# Reshaping a nanobody's interface with Cas6/Cse3/CasE

The target is the type I-E CRISPR-associated protein Cas6/Cse3/CasE from Acidihalobacter prosperus.

Target sequence: MSTQIEDDCMIDVNAIHKSAWAKATDGAPCAHRPFLFDFRQVAGRGIYLYTRPLGEASPLRAGHSYPLVVRLAATHRAKNPAGKIVERRISEHELPEWLGRIFARHGMRVDGIQHAQFEPVKVGRGGLDVLSTVMVAAQVLIEDEAKAAHAWGHGIGRGKAWGCGTLMLRH

Starting nanobody, numbered sequentially along the chain: EVQLVESGGGLVQPGGSLRLSCAASGGDFSSYVMGWFRQAPGKEREFVAAINLFFETTAYADSVKGRFTISADNSKNTAYLQMNSLKPEDTAVYYCAKKGTFGPIDWGQGTLVTVSS

Predicted starting complex, target first:
């Protein structure tokens, strides 16, 4: 976020994606991805990979507030002046409202953003495409437990194939 | 209000090591992304390394991976850049940078590193 590091040292998710499949399925072939995953470049340790089976039971309870962490594909679709749908990056000042809308669709209210770091990553064959992502830590109230449970088990937003949308509890 | 003070620059021979320090005053250090940039004469400022103190994550420019290590000591509100196996191409003014969750990047004054025989 603060350093413009995206252009010089972007994480290449293709290798991470292959490792996530290997870890989550023990190398067994599957027709569809049966897991959610997340990744981080951990200080002093390299890439940390987290995986979780789809549909895992949710710890989130209605009426409770939780410190959640999630990587999100930080884009939205908009029409340009010519009427064509294009992907636009979410800017820092757009983040609070955009994040609020995403969580609200899943029965959750964002009460505060403790931290956010925009981080583009390389995706696609050969790492030629760039996905804008944001890693967010937010305090979130659960208003609709069934919707939140579904979000926990299946992820939120776009880019799940590239490690986005996995809700995690922050200690 | 937040001020950044770099130190540790100097003259070193190729293959040598230096450790840069950046002391941050004010604010909540553990919520910052601390980073280092460098600028050689006639060139644009380029990213070197960053540590996200909230998520405890790091990033490095490809040109320094394996040679430089960024770290921090929260009790001293200080970020460090350990630079090993220094090359003449590493000669630059090194700037500490700090970014909170929102708002602009704050910059230090710079410290000169010269790698020369």
């Amino acid at each position: 976020m603060s350093t413009q590091i995206e252009d010089d040292c972007m994480i290449d998710v293709n290798a991470i994606h292959k490792s996530a499949w290997a870890k989550a399925t023990d190398g067994a072939p599957c027709a569809h991805r049966p897991f959610l995953f997340d990744f981080r470049q951990v200080a002093g340790r390299g890439i940390y990979l987290y995986t979780r089976p789809l549909g895992e039971a949710s710890p989130l309870r209605a009426g409770h507030s939780y410190p959640l962490v999630v990587r999100l594909a930080a884009t939205h679709r908009a029409k340009n002046p010519a009427g064509k749908i294009v992907e636009r990056r979410i800017s820092e000042h757009e983040l609070p409202e955009w994040l609020g809308r995403i969580f609200a669709r899943h029965g959750m209210r964002v009460d505060g953003i403790q931290h956010a770091q925009f981080e583009p990553v390389k995706v696609g064959r050969g790492g030629l495409d760039v996905l804008s992502t944001v890693m967010v830590a937010a305090q979130v109230l659960i208003e609709d437990e069934a919707k939140a449970a579904h979000a926990w088990g299946h992820g939120i937003g776009r880019g799940k194939a590239w490690g986005c949308g996995t809700l995690m509890l922050r200690h | 209000e937040v001020q950044l003070v770099e130190s540790g620059g100097g003259l070193v021979q190729p293959g040598g090591s230096l450790r840069l320090s950046c002391a941050a005053s004010g604010g909540d250090f553990s919520s910052y992304v601390m980073g280092w940039f460098r600028q050689a004469p006639g060139k644009e400022r380029e990213f070197v390394a960053a540590i996200n103190l909230f998520f405890e994550t790091t990033a490095y420019a490809d040109s320094v991976k394996g040679r430089f290590t960024i770290s921090a000591d929260n009790s001293k509100n200080t970020a460090y850049l350990q630079m090993n196996s220094l090359k003449p191409e590493d000669t630059a003014v090194y700037y500490c940078a700090k970014k909170g969750t929102f708002g602009p990047i704050d910059w230090g004054q710079g410290t000169l590193v010269t790698v020369s025989s």

All structures and effects on binding here are computational predictions, not measurements.

## The aromatic residues of CDR2 and CDR3

The first round swaps the binder's phenylalanine 55 to leucine. This CDR2 ring lies against the target's strand residues Val69, His115, Met135, Val136 and Ala137. Predicted binding deteriorates versus the parent, the best design so far. Leucine reaches only His115 and Met135, and the binder's Thr101 loses its hydrogen bond to His115. A smaller, branched side chain probably cannot cover this largely nonpolar patch.

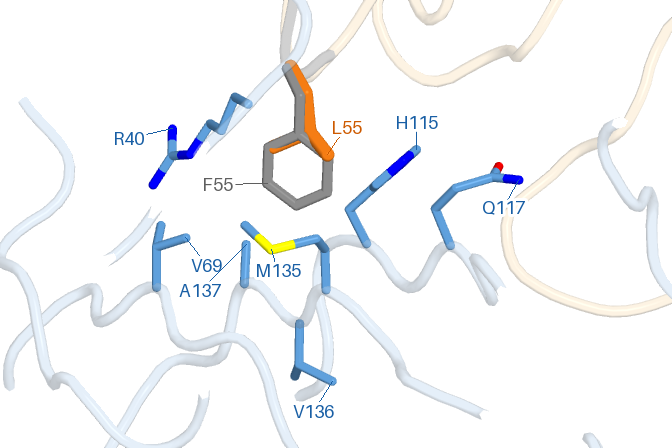
Phenylalanine 55 to leucine near the target's Val69, His115 and Met135, with the old side chain gray, the new one orange and target residues blue. The close-ups each come from a single predicted structure, whose polar contacts are dashed; only those that persist from model to model count as bonds in the text.

Round two changes neighboring phenylalanine 54 to tryptophan. The original ring rests on the target's Gln114, His115, Ala137 and Arg170. When tryptophan enters the parent, modelled binding declines. It touches the same residues, so the contacts do not explain the loss.

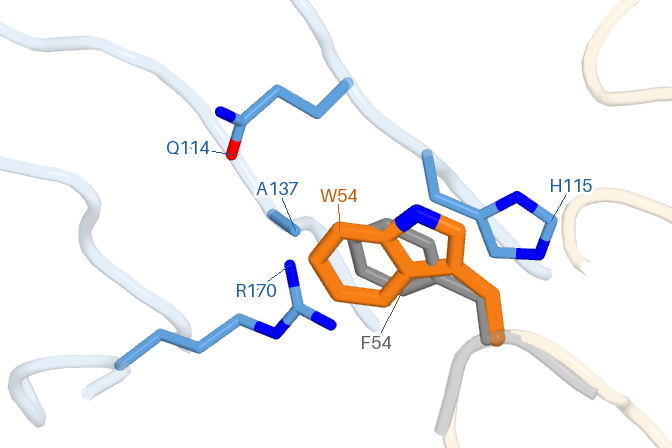
Phenylalanine 54 to tryptophan beside the target's Gln114, His115, Ala137 and Arg170.

Next comes phenylalanine 102 to tyrosine, in CDR3, where the ring sits against Glu92, Leu95 and Pro96 of a target helix and Ile113 of a strand. With this swap, binding is predicted to be weaker than the parent's. Tyrosine retains only Glu92, suggesting that its hydroxyl is poorly accommodated among the nonpolar side chains.

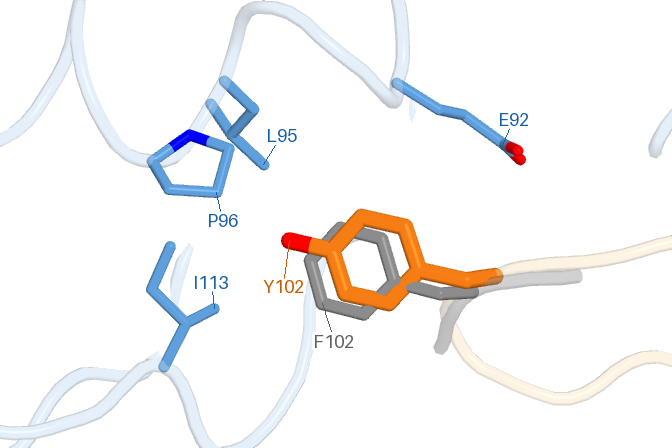
Phenylalanine 102 to tyrosine with the target's Glu92, Leu95, Pro96 and Ile113.

Round four combines phenylalanine 55 to glutamine with phenylalanine 102 to tyrosine, altering the rings on both the Met135 patch and the helix. Placed in the parent, the pair shifts computed binding sharply downward. No reliable complex emerges. Both swaps bring polar groups to greasy surfaces, though glutamine's own share is not isolated.

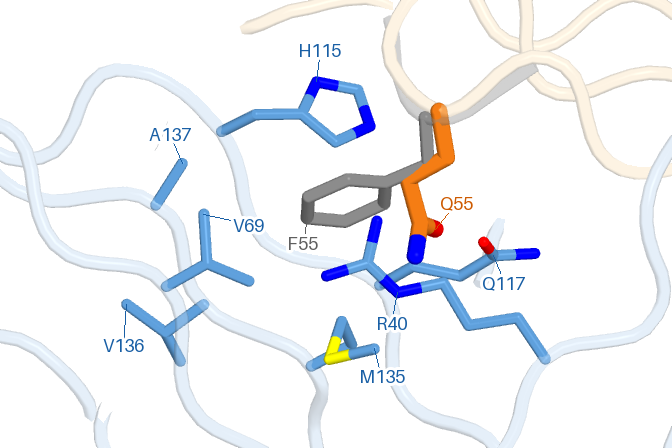
Phenylalanine 55 to glutamine near the target's Val69, His115 and Met135, with the variant overlaid on the parent's pose.

## Around the target's N-terminus and Gln41 strand

Round five pairs alanine 50 to serine in CDR2 with glycine 103 to serine in CDR3. The old residues merely graze the target's Ile5 and Glu92, respectively. With both in place, the binder is expected to bind better, and this design becomes the parent.

Neither serine makes a consistent target contact. Instead, the binder's Thr101 trades its hydrogen bond to His115 for one to the Ala116 backbone, and the backbone of Phe102 gains a hydrogen bond to the target's Glu92. The swaps may reseat CDR3 indirectly, but neither can be credited alone.

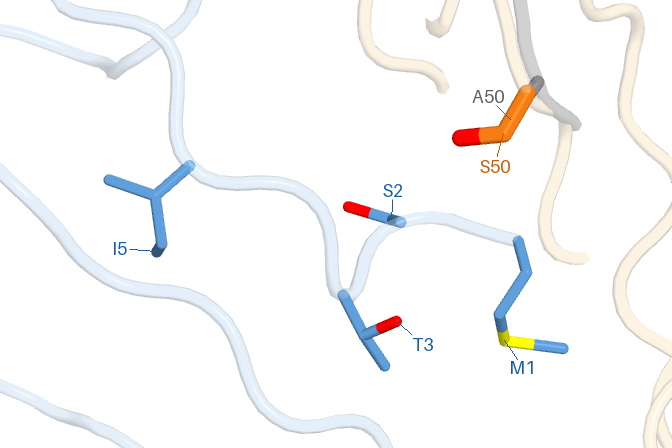
Alanine 50 to serine near the target's Met1, Ser2, Thr3 and Ile5.

Round six takes isoleucine 105 to valine, at a CDR3 position with no lasting target contact in this parent. The resulting binder is predicted to grip just as firmly, and the parent stays. Valine only brushes the target's Met1, so little seems to depend on the missing methyl group.

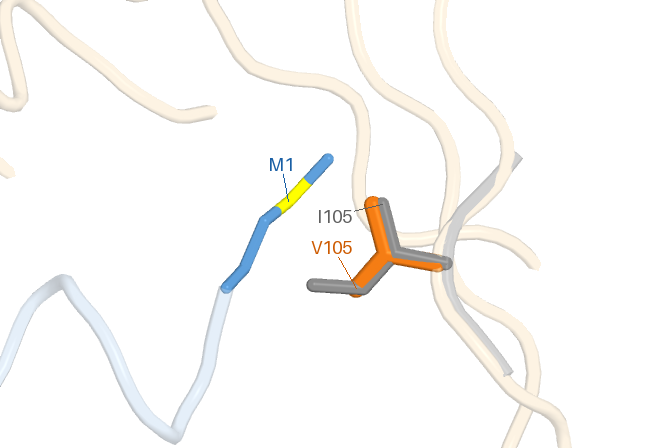
Isoleucine 105 to valine beside the target's Met1.

Round seven makes two CDR2 swaps, phenylalanine 55 to isoleucine and threonine 58 to valine. Phe55 covers the Met135 patch, while Thr58 forms a backbone-to-backbone hydrogen bond with the target's Gln41 and leans on Ala43. Predicted binding deteriorates greatly, and the binder has no dependable placement. Losing the ring is a plausible cause given the leucine result, but valine may contribute.

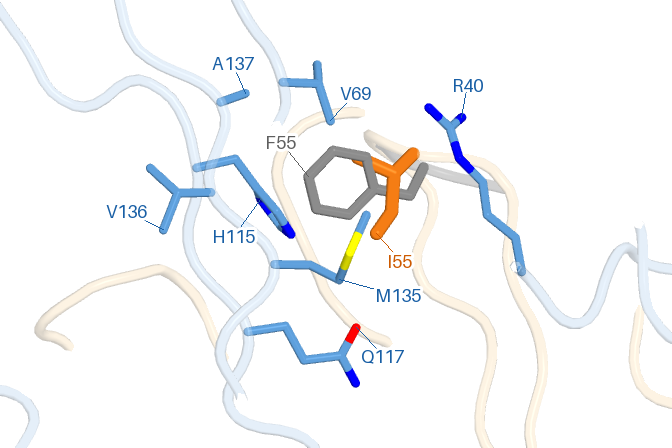
Phenylalanine 55 to isoleucine near the target's Val69, His115 and Met135.

Round eight changes threonine 58 to glycine, removing the side chain next to the target's Gln41 and Ala43. When this swap is introduced, computed binding improves, and the variant becomes the parent.

The backbone bond to Gln41 survives, since it needs no side chain. The binder's Ser50 now touches and hydrogen-bonds to the target's Glu6, and Thr101 settles against Ala116. Meanwhile, position 58 gives up Ala43, the binder's Glu56 loses its backbone bond to that residue, and Asn52 stops packing against His115. Glycine's small size and flexibility may let the binder settle into a better overall fit.

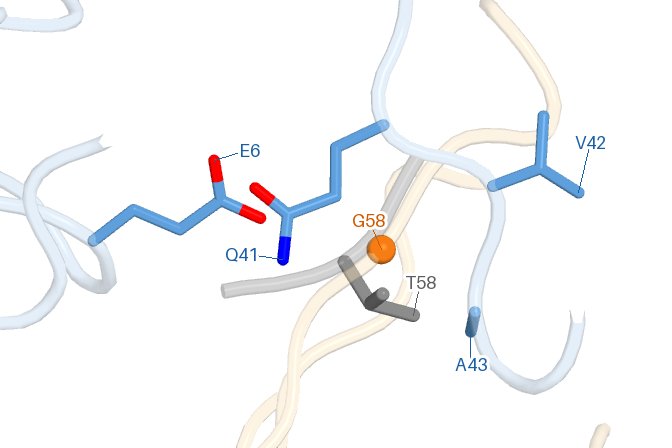
Threonine 58 to glycine with the target's Glu6, Gln41, Val42 and Ala43.

## The His115 strand and the Glu92 helix

Round nine swaps phenylalanine 54 to leucine, replacing the ring that spans the target's Gln114, His115, Ala137 and Arg170. With leucine, modelled binding comes out far weaker than the parent's. Only Gln114 and Ala137 remain in reach. The binder's Ser31 and Thr101 also lose contacts with His115, although Tyr32 moves against Gln114 and His115. A flat ring probably suits the histidine and arginine better than an aliphatic chain does.

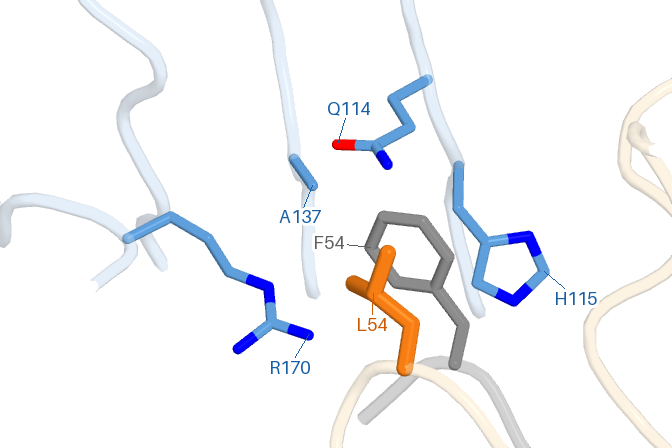
Phenylalanine 54 to leucine beside the target's Gln114, His115, Ala137 and Arg170.

Round ten tries phenylalanine 54 to glycine, leaving no side chain facing those same target residues. This swap shifts predicted binding steeply for the worse. The binder adopts a different pose, with Gly54 just skimming the target's Arg89. The ring appears to help fix the binder's orientation.

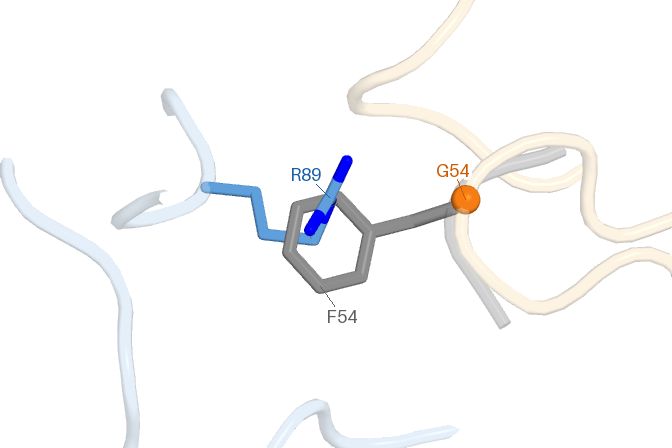
Phenylalanine 54 to glycine near the target's Arg89, with the parent overlaid on the variant's pose.

Round eleven joins methionine 34 to threonine in CDR1 with lysine 99 to glutamate in CDR3. Met34 hardly meets the target's Ile5, whereas Lys99 lies against it and forms a salt bridge with Glu92. The binder ends up with much worse expected binding, and no trustworthy pose is found. Repulsion between Glu99 and the target's Glu92 is a likely reason, but position 34 usually points into a nanobody's core, so that swap could matter too.

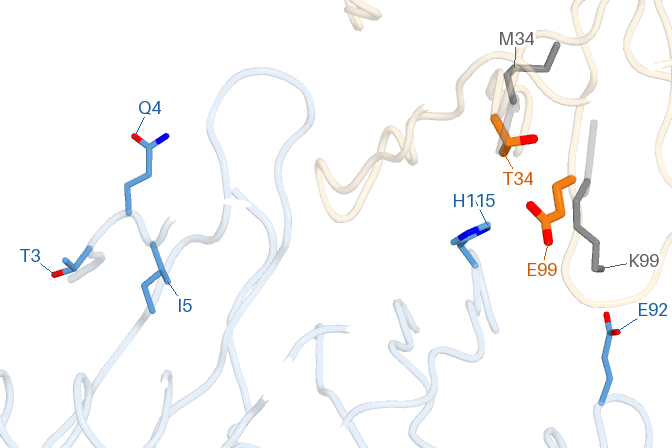
Lysine 99 to glutamate and methionine 34 to threonine near the target's Ile5, Glu92 and His115.

## Contacts across the three CDRs

Round twelve changes isoleucine 105 to leucine. In the current parent, Ile105 nestles against the target's Thr3, Gln4 and Ile5. The swap yields a binder with about the same predicted grip, and it is not kept. Leucine holds Thr3 and Ile5 but not Gln4, suggesting that this loop accepts either branching pattern.

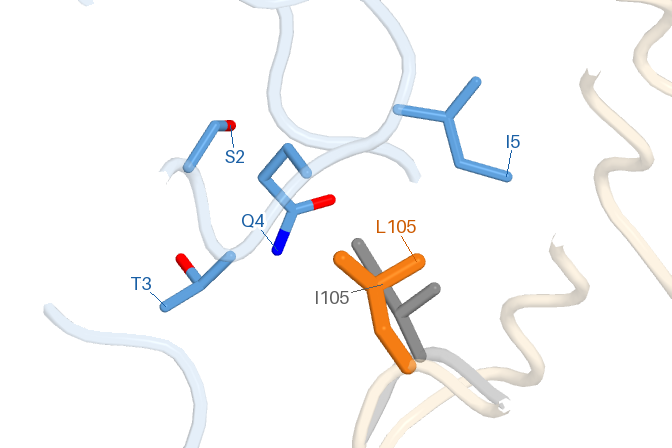
Isoleucine 105 to leucine alongside the target's Thr3, Gln4 and Ile5.

Round thirteen takes phenylalanine 55 to arginine, at the patch around the target's Val69 and Met135. Computed binding deteriorates severely versus the parent, with no convincing docked arrangement. Burying a charge on this nonpolar surface is probably costly, and the target's nearby Arg40 and Arg170 may repel it.

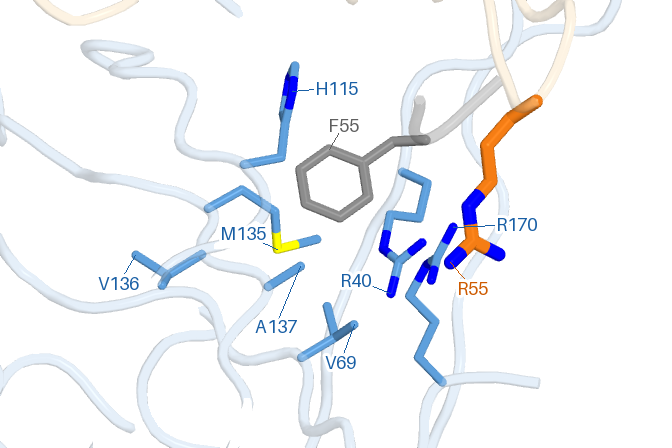
Phenylalanine 55 to arginine near the target's Arg40, Val69, Met135 and Arg170, with the variant overlaid on the parent's pose.

Round fourteen swaps serine 31 to threonine in CDR1, where the backbone hydrogen-bonds to the target's His115. When threonine is introduced, predicted binding holds steady, and the parent stays. The bond persists, presumably because the added methyl leaves the backbone undisturbed.

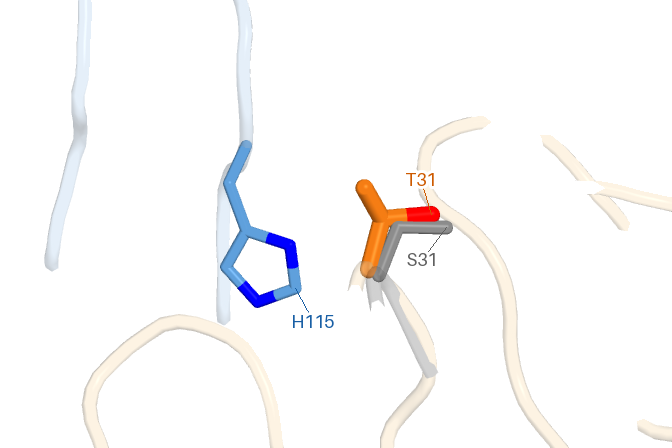
Serine 31 to threonine beside the target's His115.

Round fifteen changes glycine 100 to alanine, at a CDR3 position lacking any regular target contact. With alanine, modelled binding comes out stronger, making this the new parent. Alanine has no consistent contact either, so no direct interaction explains the gain. It may stiffen the loop that presents Lys99, Thr101 and Phe102.

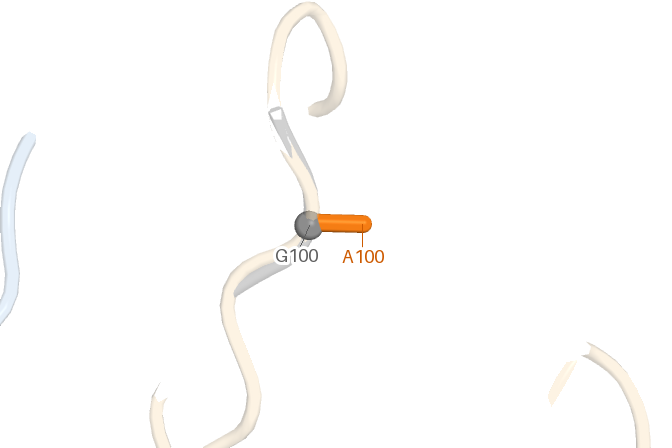
Glycine 100 to alanine, with no target residue close enough to draw.

Round sixteen tries serine 31 to lysine, again at the backbone link to the target's His115. Placed in the parent, it leaves predicted binding about where it was and is not carried forward. The hydrogen bond remains, as with threonine, suggesting that the side chain matters little here.

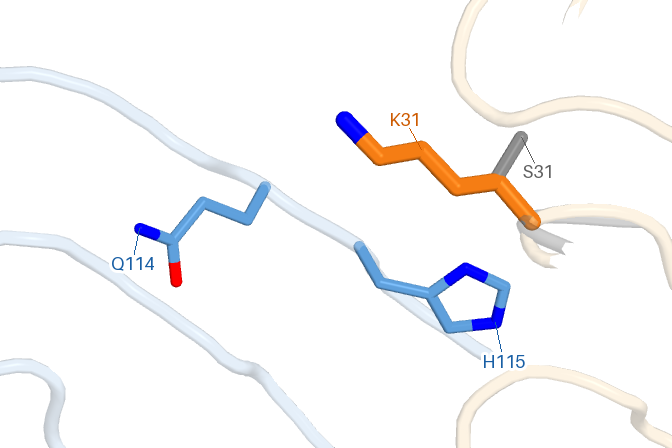
Serine 31 to lysine near the target's Gln114 and His115.

## The assembled interface

The best design carries alanine 50 to serine, threonine 58 to glycine, glycine 100 to alanine and glycine 103 to serine. Its interface is modelled with confidence, and it is predicted to bind far better than the starting nanobody.

Final sequence: EVQLVESGGGLVQPGGSLRLSCAASGGDFSSYVMGWFRQAPGKEREFVASINLFFETGAYADSVKGRFTISADNSKNTAYLQMNSLKPEDTAVYYCAKKATFSPIDWGQGTLVTVSS

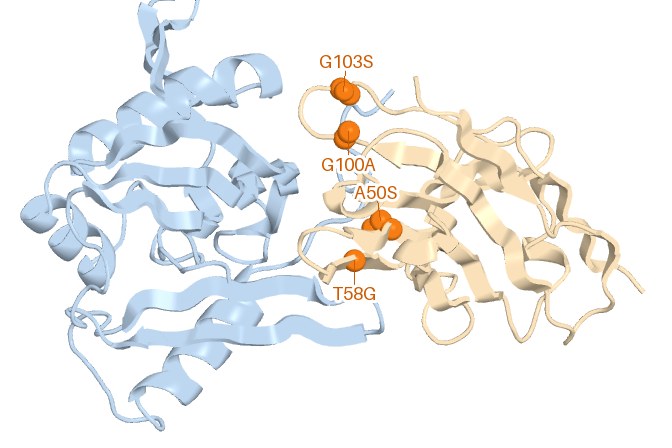
The whole final complex, with the target pale blue, the binder pale orange and side chains that differ from the start as orange spheres.

The predictions favor three phenylalanines on the binder: Phe54 against the target's His115 and Arg170, Phe55 on the Val69 and Met135 patch, and Phe102 against Leu95, Pro96 and Ile113. They disfavor shrinking or enlarging Phe54, putting leucine or a charge at 55, and adding a hydroxyl to Phe102. Keeping Lys99 opposite the target's Glu92 also looks prudent, although its charge reversal is only tested alongside another swap.

Around these anchors, the models prefer subtle changes: glycine at 58 for backbone pairing with the target's Gln41, alanine at 100, and serines at 50 and 103 taken together, with Ser50 bonding to the target's Glu6. Binder position 31 tolerates varied polar side chains while its backbone meets His115, and position 105 accepts the branched nonpolar residues tried.